# Designing a nanobody against a CXXX repeat peptide modification system protein

The target is a bacterial CXXX repeat peptide modification system protein, or possibly one domain of it. The binding site spans several helices, neighbouring strands and nearby loops, and offers a mix of hydrophobic, polar and charged side chains.

Target sequence: MHSEKVGMVTQEEKNRVMSLHERILGLEELLVSYGRQANIQEEKDELYERLVTDIGATKLKLQNWWDDMYCKYHWKSLEGCNWHIDFQTNEIFLDKNTP

Starting nanobody: QVQLQESGGGLVQAGGSLRLSCTTSGLDVILYDNSWFRQAPGEEREFVGAIEAVVGGTDYADSVKGRFTISRDNAKNTFYLQMNSLKTEDTAVYYCAANKDLLRPPREYYEYWGQGTQVTVSS

Backbone model:
């Protein structure tokens, strides 16, 4: 697979998206653990619903971060390709979308 | 090891209904965007529909809106494609797919794929 480096983000920008990523992972872990142990009817449980809502809101912020970064940096974009970020290097890569 | 396996394909008359299942192992289906694609001979693979991880919002291709419904059963780690009012144009190999890669923009990028099941709609 060929990844092409197309840009970088600042440490502050990376820290923000990394924080959102970590939040989603933590909330998802709680969602699965809570749902299994509580044997709950998901749509009626207040805590379960708060977890679902918080995950959705956090994913929206993640999408907005990508949109904001594209508007700022205008990285190379190709049809059939998608970006990803390396949290260790702050680098943005362009990969071909393959099934 | 993540595995996706389609089932429920077959031969059906136009106007009929069919329900496809995608049984998963090695993942929790609620945490993934789950989708269906189809490919007819000589055509490119076509998006059919998807159900969003956790929130459960659904999206469908215009060609199937109102006729097809995606759902999931988290306890069985399975998601489904209910196909109603089938047309001969719906004849294709149907694939299920799943994605959770958060290191990329949220897009139609799918990391895991099933091997496909044939749906044939006769007139």
């Amino acid at each position: 697979m060929h990844s092409e480096k197309v840009g970088m983000v600042t440490q502050e920008e990376k820290n923000r998206v990394m924080s959102l990523h970590e939040r989603i992972l933590g909330l998802e872990e709680l969602l699965v653990s809570y749902g299994r142990q509580a044997n709950i009817q998901e749509e009626k449980d207040e805590l379960y619903e708060r977890l679902v809502t918080d995950i959705g809101a956090t994913k929206l912020k993640l999408q907005n971060w990508w949109d904001d970064m594209y508007c700022k940096y205008h990285w190379k974009s190709l049809e059939g390709c998608n970006w990803h970020i390396d949290f260790q290097t702050n680098e943005i890569f362009l990969d071909k979308n393959t099934p | 090891q993540v595995q996706l396996q389609e089932s429920g394909g077959g031969l059906v008359q136009a106007g009929g209904s069919l329900r496809l299942s995608c049984t998963t192992s090695g993942l929790d289906v609620i945490l993934y965007d789950n989708s269906w694609f189809r490919q007819a001979p000589g055509e490119e693979r076509e998006f059919v529909g998807a159900i969003e991880a956790v929130v459960g919002g659904t999206d469908y291709a215009d060609s199937v809106k109102g006729r097809f419904t995606i759902s999931r059963d988290n306890a069985k780690n399975t998601f489904y494609l209910q196909m109603n009012s089938l047309k001969t144009e719906d004849t294709a190999v149907y694939y299920c797919a799943a994605n959770k890669d958060l290191l990329r923009p949220p897009r139609e990028y799918y990391e895991y794929w099933g091997q496909g099941t044939q749906v044939t709609v006769s007139s």

Every structure and binding outcome here is computed rather than measured. Numbering runs sequentially along each chain and follows no antibody scheme. Substitutions are always in the binder, and each design is compared with the incumbent, the best design so far.

## CDR3 and the other binding loops

Can I order R107T without worrying about losing predicted binding? Binder R107, in CDR3, hydrogen-bonds to target N82.

Prediction: No, binding likely drops. The model cannot place this design reliably, so its contacts are unknown. Threonine can form hydrogen bonds but may be too short to make this one.

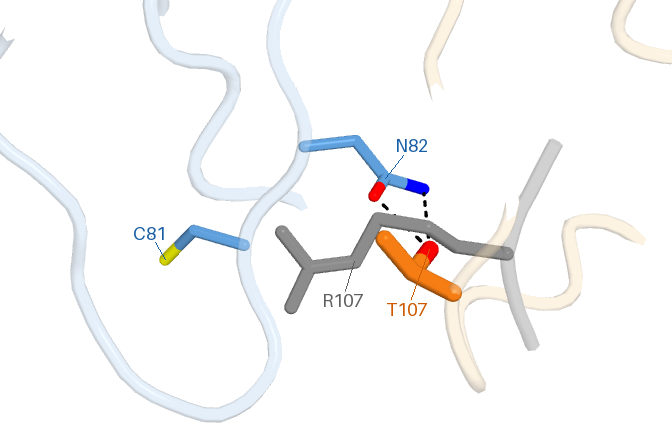
R107T beside target C81 and N82, with the old side chain gray, the new one orange and target residues blue. The close-ups each come from a single predicted structure, whose polar contacts are dashed; the description keeps to bonds found in a majority of the models.

Would ordering V55I with R104S give me a better binder than I have now? Binder V55, in CDR2, grazes target V52 and G56. Binder R104, in CDR3, lies against target H84 and forms a salt bridge with D95.

Prediction: No, a worse binder. No dependable complex emerges. Serine lacks arginine's reach and charge, a plausible cost, though V55I may also contribute.

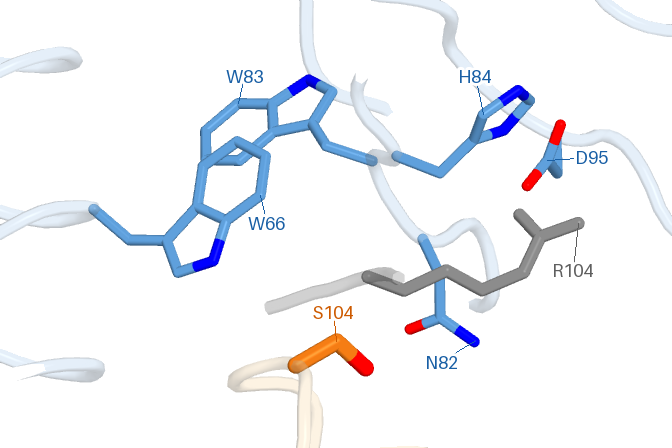
R104S with target W66, N82, W83, H84 and D95.

What is your best estimate of whether L31G strengthens, weakens or preserves binding? Binder L31, in CDR1, rests on target E28 and V32.

Prediction: It weakens binding greatly, by this estimate. The binder's position becomes uncertain. Glycine removes the side chain covering this helical patch and may also make the loop floppier.

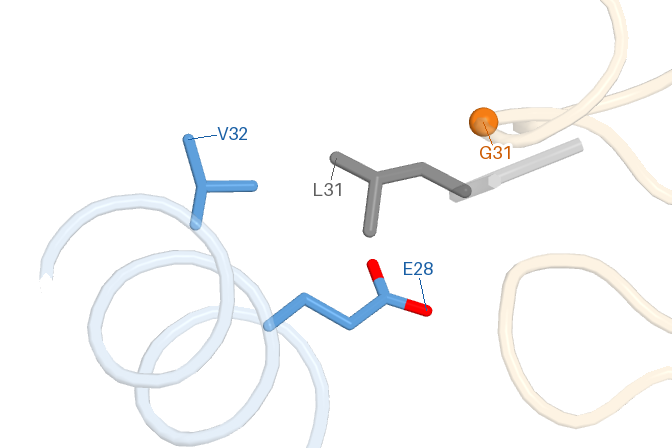
L31G with target E28 and V32.

In the computational model, does R107L tighten or loosen the complex? It replaces the binder arginine that hydrogen-bonds to target N82.

Prediction: It loosens the complex. The docking is unresolved, but leucine's side chain cannot form hydrogen bonds and probably suits this polar neighbour poorly.

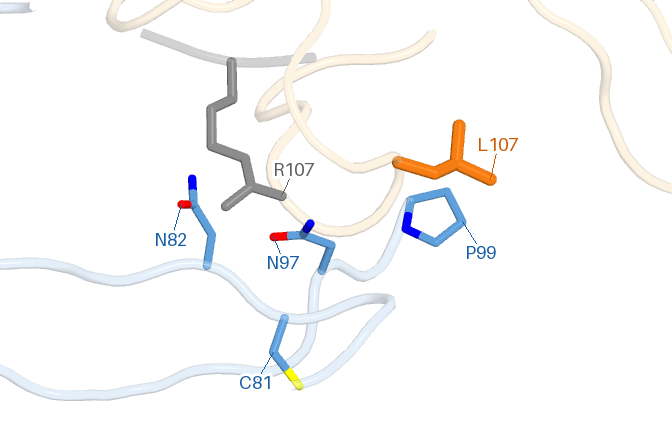
R107L laid onto the incumbent's pose, with target C81, N82, N97 and P99.

Does K100P with R104L hurt predicted binding? These CDR3 residues form salt bridges, binder K100 with target E28 and binder R104 with target D95.

Prediction: Yes, it hurts binding badly. There is no trustworthy structure to inspect. Both positive charges disappear, and proline may distort the loop, but the blame cannot be divided between the substitutions.

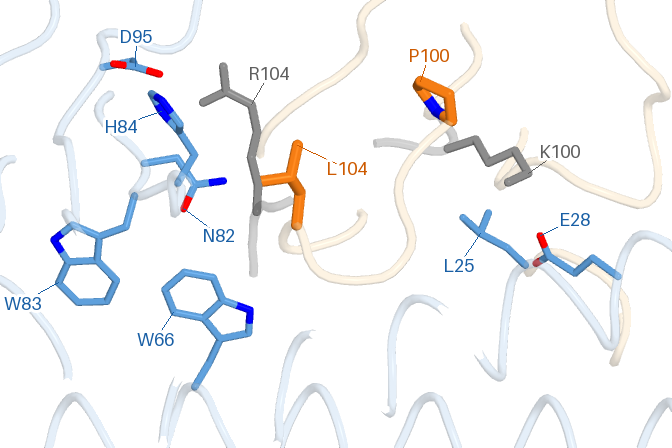
K100P and R104L laid onto the incumbent's pose, with target residues including E28, H84 and D95.

Can I order R104E without worrying about losing predicted binding? Binder R104 contacts target H84 and pairs with D95.

Prediction: No, binding likely drops. The model settles on no clear arrangement. Glutamate would bring a negative charge toward target D95, probably replacing attraction with repulsion.

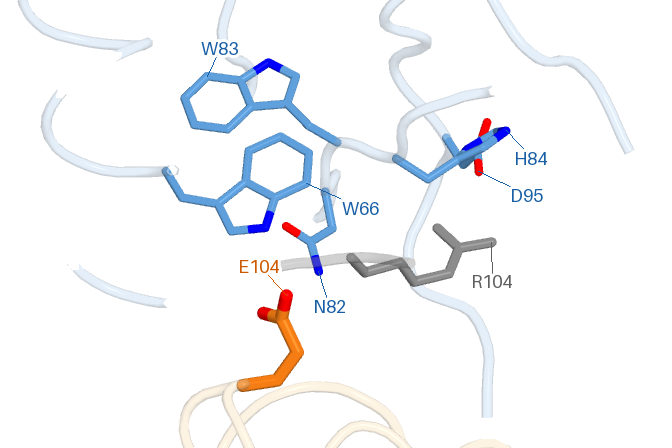
R104E laid onto the incumbent's pose, with target residues including H84 and D95.

Would ordering L102T with R107H give me a better binder than I have now? In CDR3, binder L102 sits against target I24 and L25, while binder R107 hydrogen-bonds to target N82.

Prediction: No, a roughly equivalent binder, so the incumbent stays. Binder T102 only brushes target H21, I24, E28 and L62, and binder H107 leans on target N82. The pair is tolerated, though one substitution could be offsetting the other.

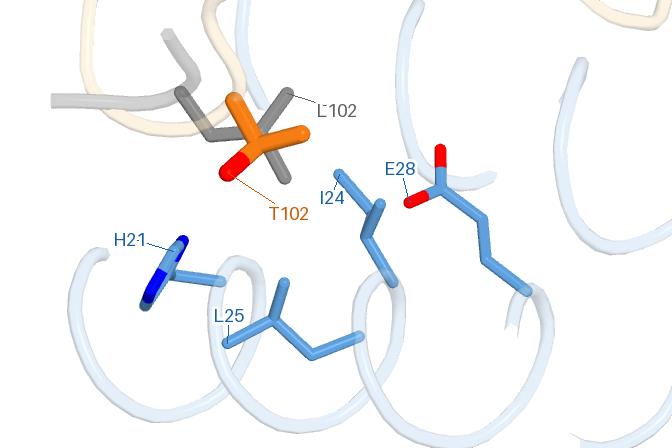
L102T with target H21, I24, L25 and E28.

By your best estimate, does R107Y strengthen, weaken or preserve binding? The incumbent's R107 still donates a hydrogen bond to target N82.

Prediction: It weakens binding, by this estimate. No reliable placement is found. Tyrosine has both a ring and a hydrogen-bonding group, so neither feature seems sufficient here. The contacts do not explain why the histidine design fares better.

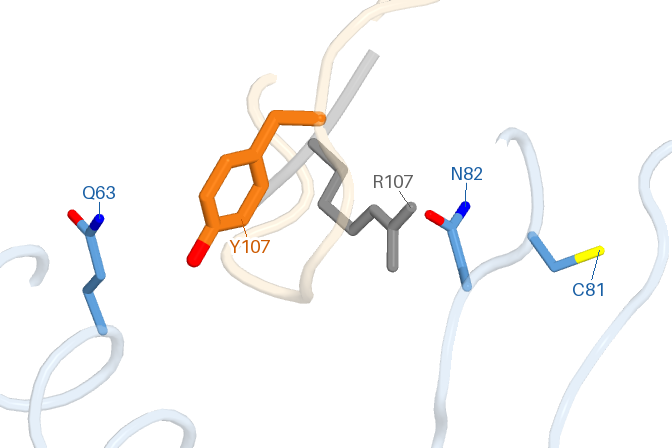
R107Y with target Q63, C81 and N82.

## CDR1 and target R36

In the model, does D28N tighten or loosen the complex? Binder D28, in CDR1, touches target V32 and forms a salt bridge with R36.

Prediction: It loosens the complex. The new contacts cannot be established. Asparagine keeps nearly the same shape without the charge, which suggests that the salt bridge matters.

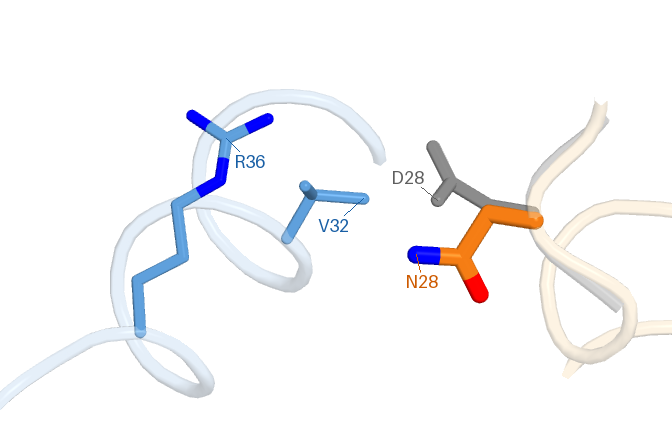
D28N with target V32 and R36.

Does D28F with P106A hurt predicted binding? Binder D28 pairs with target R36, and binder P106, in CDR3, rests against target Q63.

Prediction: Yes, it hurts binding severely. The docking is too uncertain to read. Phenylalanine cannot keep the salt bridge, and alanine may relax a turn held by proline, but their separate effects are unknown.

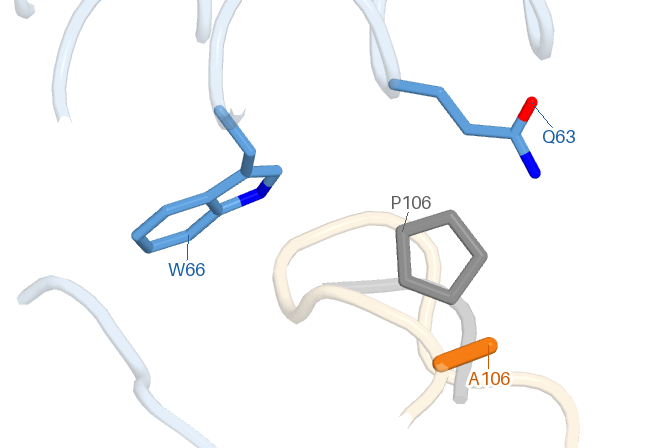
P106A with target Q63 and W66.

Can I order D28Y without worrying about losing predicted binding? It replaces the binder aspartate beside target V32 and R36.

Prediction: No, binding likely drops. The model offers no convincing complex. An aromatic ring can stack against arginine, but here it apparently cannot stand in for a negative charge.

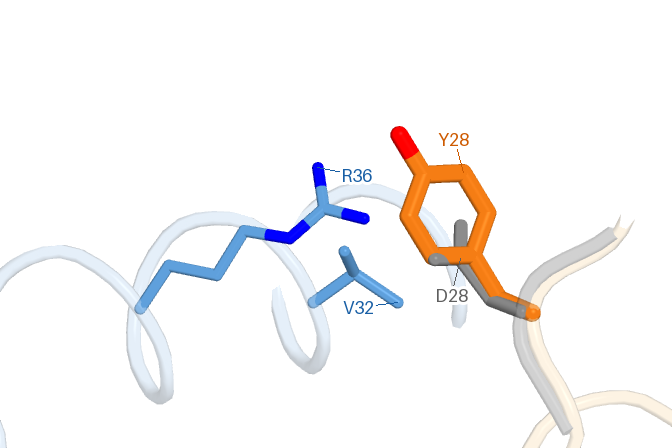
D28Y laid onto the incumbent's pose, with target V32 and R36.

## CDR3 between the helices and strands

Would ordering R104F give me a better binder than I have now? Binder R104 lies along target H84 and reaches D95.

Prediction: No, a worse binder. Its placement is unclear. Phenylalanine could offer surface to target H84 but no charge to D95, so bulk alone seems inadequate.

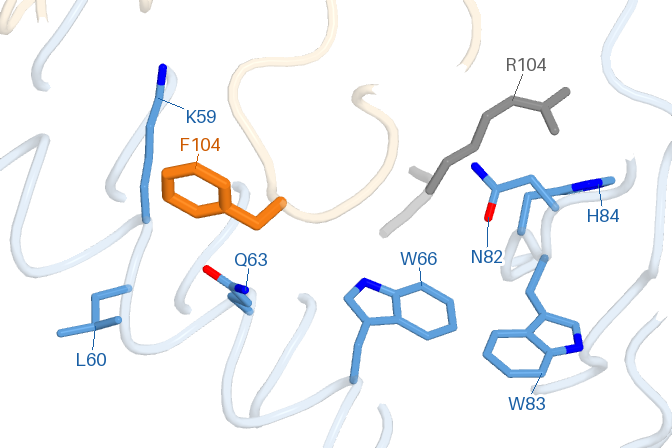
R104F laid onto the incumbent's pose, with target residues including W66, N82, W83 and H84.

What is your best estimate of whether L102F with R104S strengthens, weakens or preserves binding? Binder L102 contacts target I24 and L25, and binder R104 contacts target H84 and D95.

Prediction: The pair weakens binding, by this estimate. The interface cannot be modelled with confidence. Losing the salt bridge to target D95 could account for this, so it says little about phenylalanine at binder position 102.

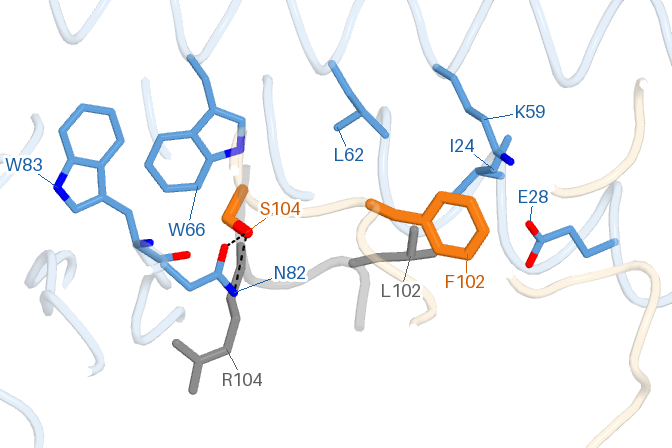
L102F and R104S with target residues including I24, E28, W66 and W83.

In the model, does K100R with L102H tighten or loosen the complex? Binder K100 pairs with target E28, and binder L102 rests on target I24 and L25.

Prediction: It tightens the complex, and both substitutions enter the incumbent. Binder R100 keeps the salt bridge, while binder H102 lies against target H21 and I24. Elsewhere, the backbone of binder A53 gains a hydrogen bond to target K59, and binder R104 meets target W83. Arginine's broad charged tip and histidine's polar ring may suit this partly polar surface, but neither can be credited alone.

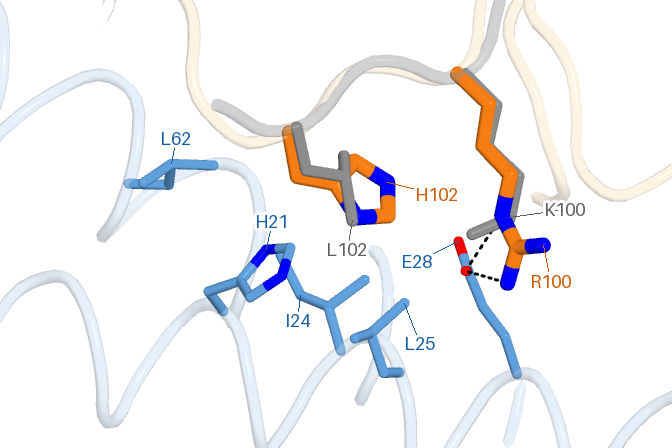
K100R and L102H with target H21, I24, L25, E28 and L62.

Does R100W hurt predicted binding? The incumbent's R100 forms a salt bridge with target E28.

Prediction: Yes, it hurts binding badly. The model no longer finds a credible fit. Tryptophan is bulky and neutral, and the position appears to favor a flexible, positive side chain such as lysine or arginine.

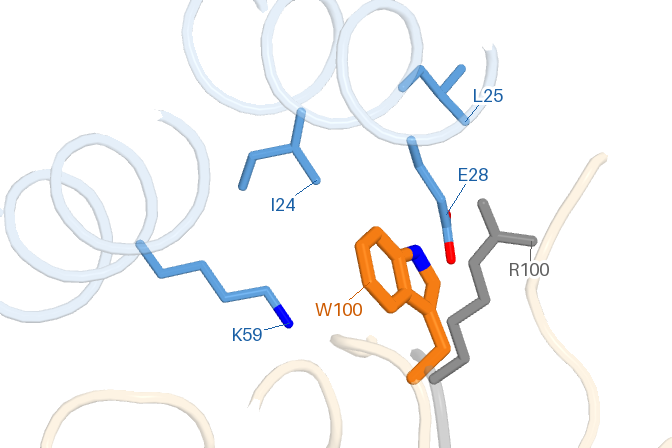
R100W with target I24, L25, E28 and K59.

## CDR3 around target W66 and the strand edge

Can I order P105Y without worrying about losing predicted binding? Binder P105, in CDR3, nestles against target W66, N82 and W83.

Prediction: Yes, binding should improve greatly, and this becomes the incumbent. Binder Y105 lies against both tryptophans, hydrogen-bonds to target D67 and makes a backbone-to-backbone hydrogen bond with target W83. Tyrosine supplies a ring, a hydroxyl and the backbone NH that proline lacks, which together probably explain the gain.

Its neighbours adjust too. Binder R104 and P106 shift their packing from target W83 and Q63, respectively, to N82, and R104 also hydrogen-bonds there. Binder L103 loses a backbone hydrogen bond with target I85.

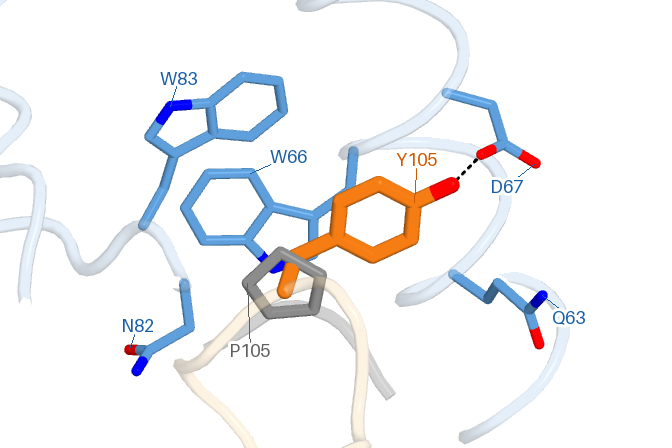
P105Y with target Q63, W66, D67, N82 and W83.

Would ordering L103N give me a better binder than I have now? Binder L103, in CDR3, fits against target H21 and F87.

Prediction: No, a much worse binder. Binder N103 instead touches and hydrogen-bonds to target W66. Binder H102 loses contact with target H21, and binder R104 loses its hydrogen bond to target N82. The new polar contact apparently cannot repay the lost hydrophobic packing and the disturbance to the loop.

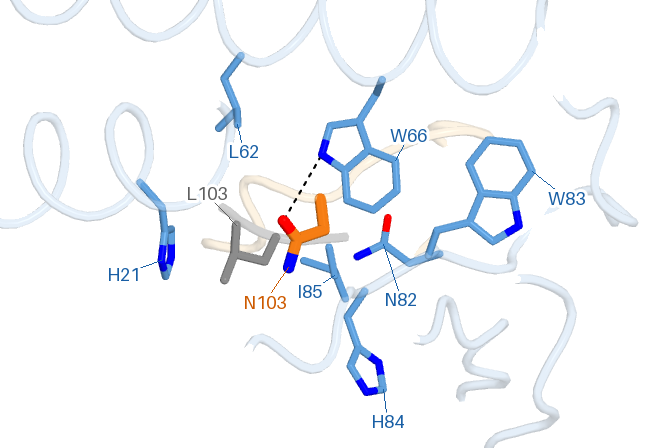
L103N with target residues including H21, L62, W66 and I85.

By your best estimate, does E108G strengthen, weaken or preserve binding? Binder E108, in CDR3, makes only glancing contact with target N97.

Prediction: It strengthens binding, by this estimate, and joins the incumbent. Binder G108 still just grazes target N97, so local contacts do not explain the gain. Binder E52, in CDR2, acquires a salt bridge with target K59, while binder P106 leaves target N82. Glycine may let the loop settle differently.

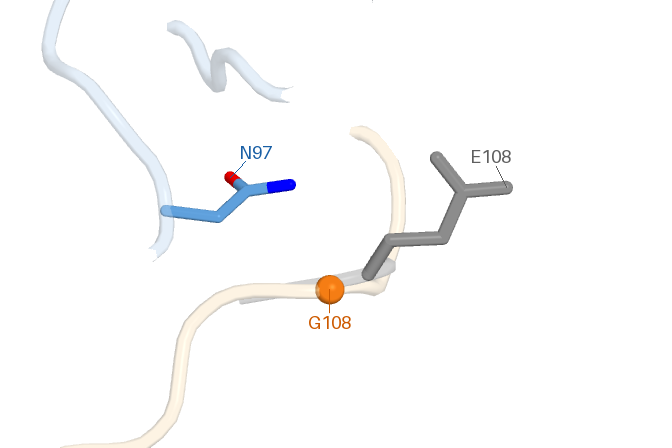
E108G with target N97.

In the model, does Y105R tighten or loosen the complex? The incumbent's Y105 contacts target Q63, W66 and W83, and hydrogen-bonds to D67 and the backbone of W83.

Prediction: It loosens the complex, so tyrosine stays. Binder R105 keeps the packing partners and backbone bond, and forms a salt bridge with target D67. However, binder E52 loses its bridge to target K59, and framework residue W113 loses contact with target T98. An aromatic ring may fit the tryptophans better and hold the binder in a more favorable position.

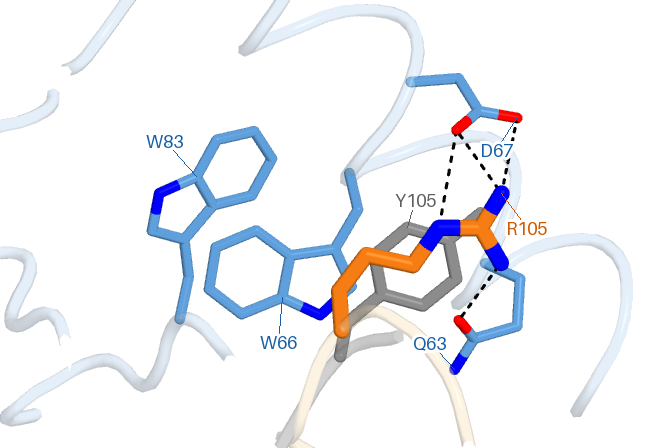
Y105R with target Q63, W66, D67 and W83.

## The whole interface

The best design carries K100R, L102H, P105Y and E108G. Its modelled interface is confident, and it is predicted to bind far better than the starting nanobody.

Final sequence: QVQLQESGGGLVQAGGSLRLSCTTSGLDVILYDNSWFRQAPGEEREFVGAIEAVVGGTDYADSVKGRFTISRDNAKNTFYLQMNSLKTEDTAVYYCAANRDHLRYPRGYYEYWGQGTQVTVSS

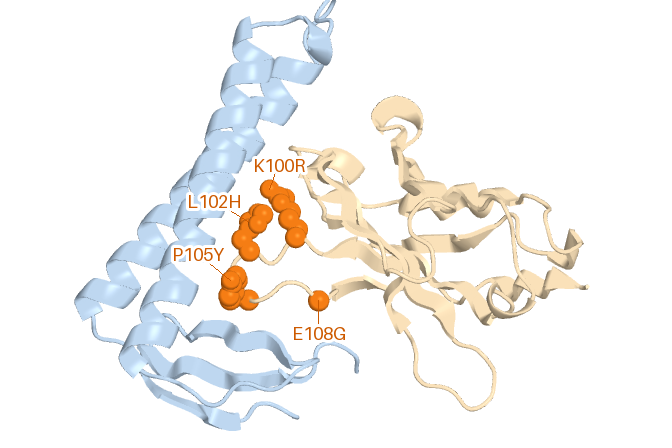
The final complex, with the target pale blue, the binder pale orange and side chains that differ from the start as orange spheres.

The predictions favor matched charges at three places: an acidic binder D28 facing target R36, a basic residue at binder position 100 facing target E28, and binder R104 facing target D95. In the final model, binder E52 also pairs with target K59, though that position is untested.

They favor hydrophobic side chains at binder L31, against target E28 and V32, and at binder L103, against target H21 and F87. Binder V54, also untested, covers target L31, V52 and I55. Tyrosine at binder position 105 brings the clearest predicted gain, combining aromatic packing on target W66 and W83 with side-chain and backbone hydrogen bonds.

Binder H102, introduced together with R100, ends up against target H21 and I24 and hydrogen-bonded to E28. Glycine is favored over glutamate at binder position 108. Binder position 107 is less settled: arginine beats threonine, leucine and tyrosine in the starting design's context, yet finishes near the like charge of target K59.

The predictions argue against neutralizing or reversing the charges at binder positions 28, 100 and 104, stripping away the leucines at 31 and 103, or trading the ring at 105 for a charge. A new hydrogen bond or salt bridge is a poor bargain in these models when it unsettles the surrounding contacts.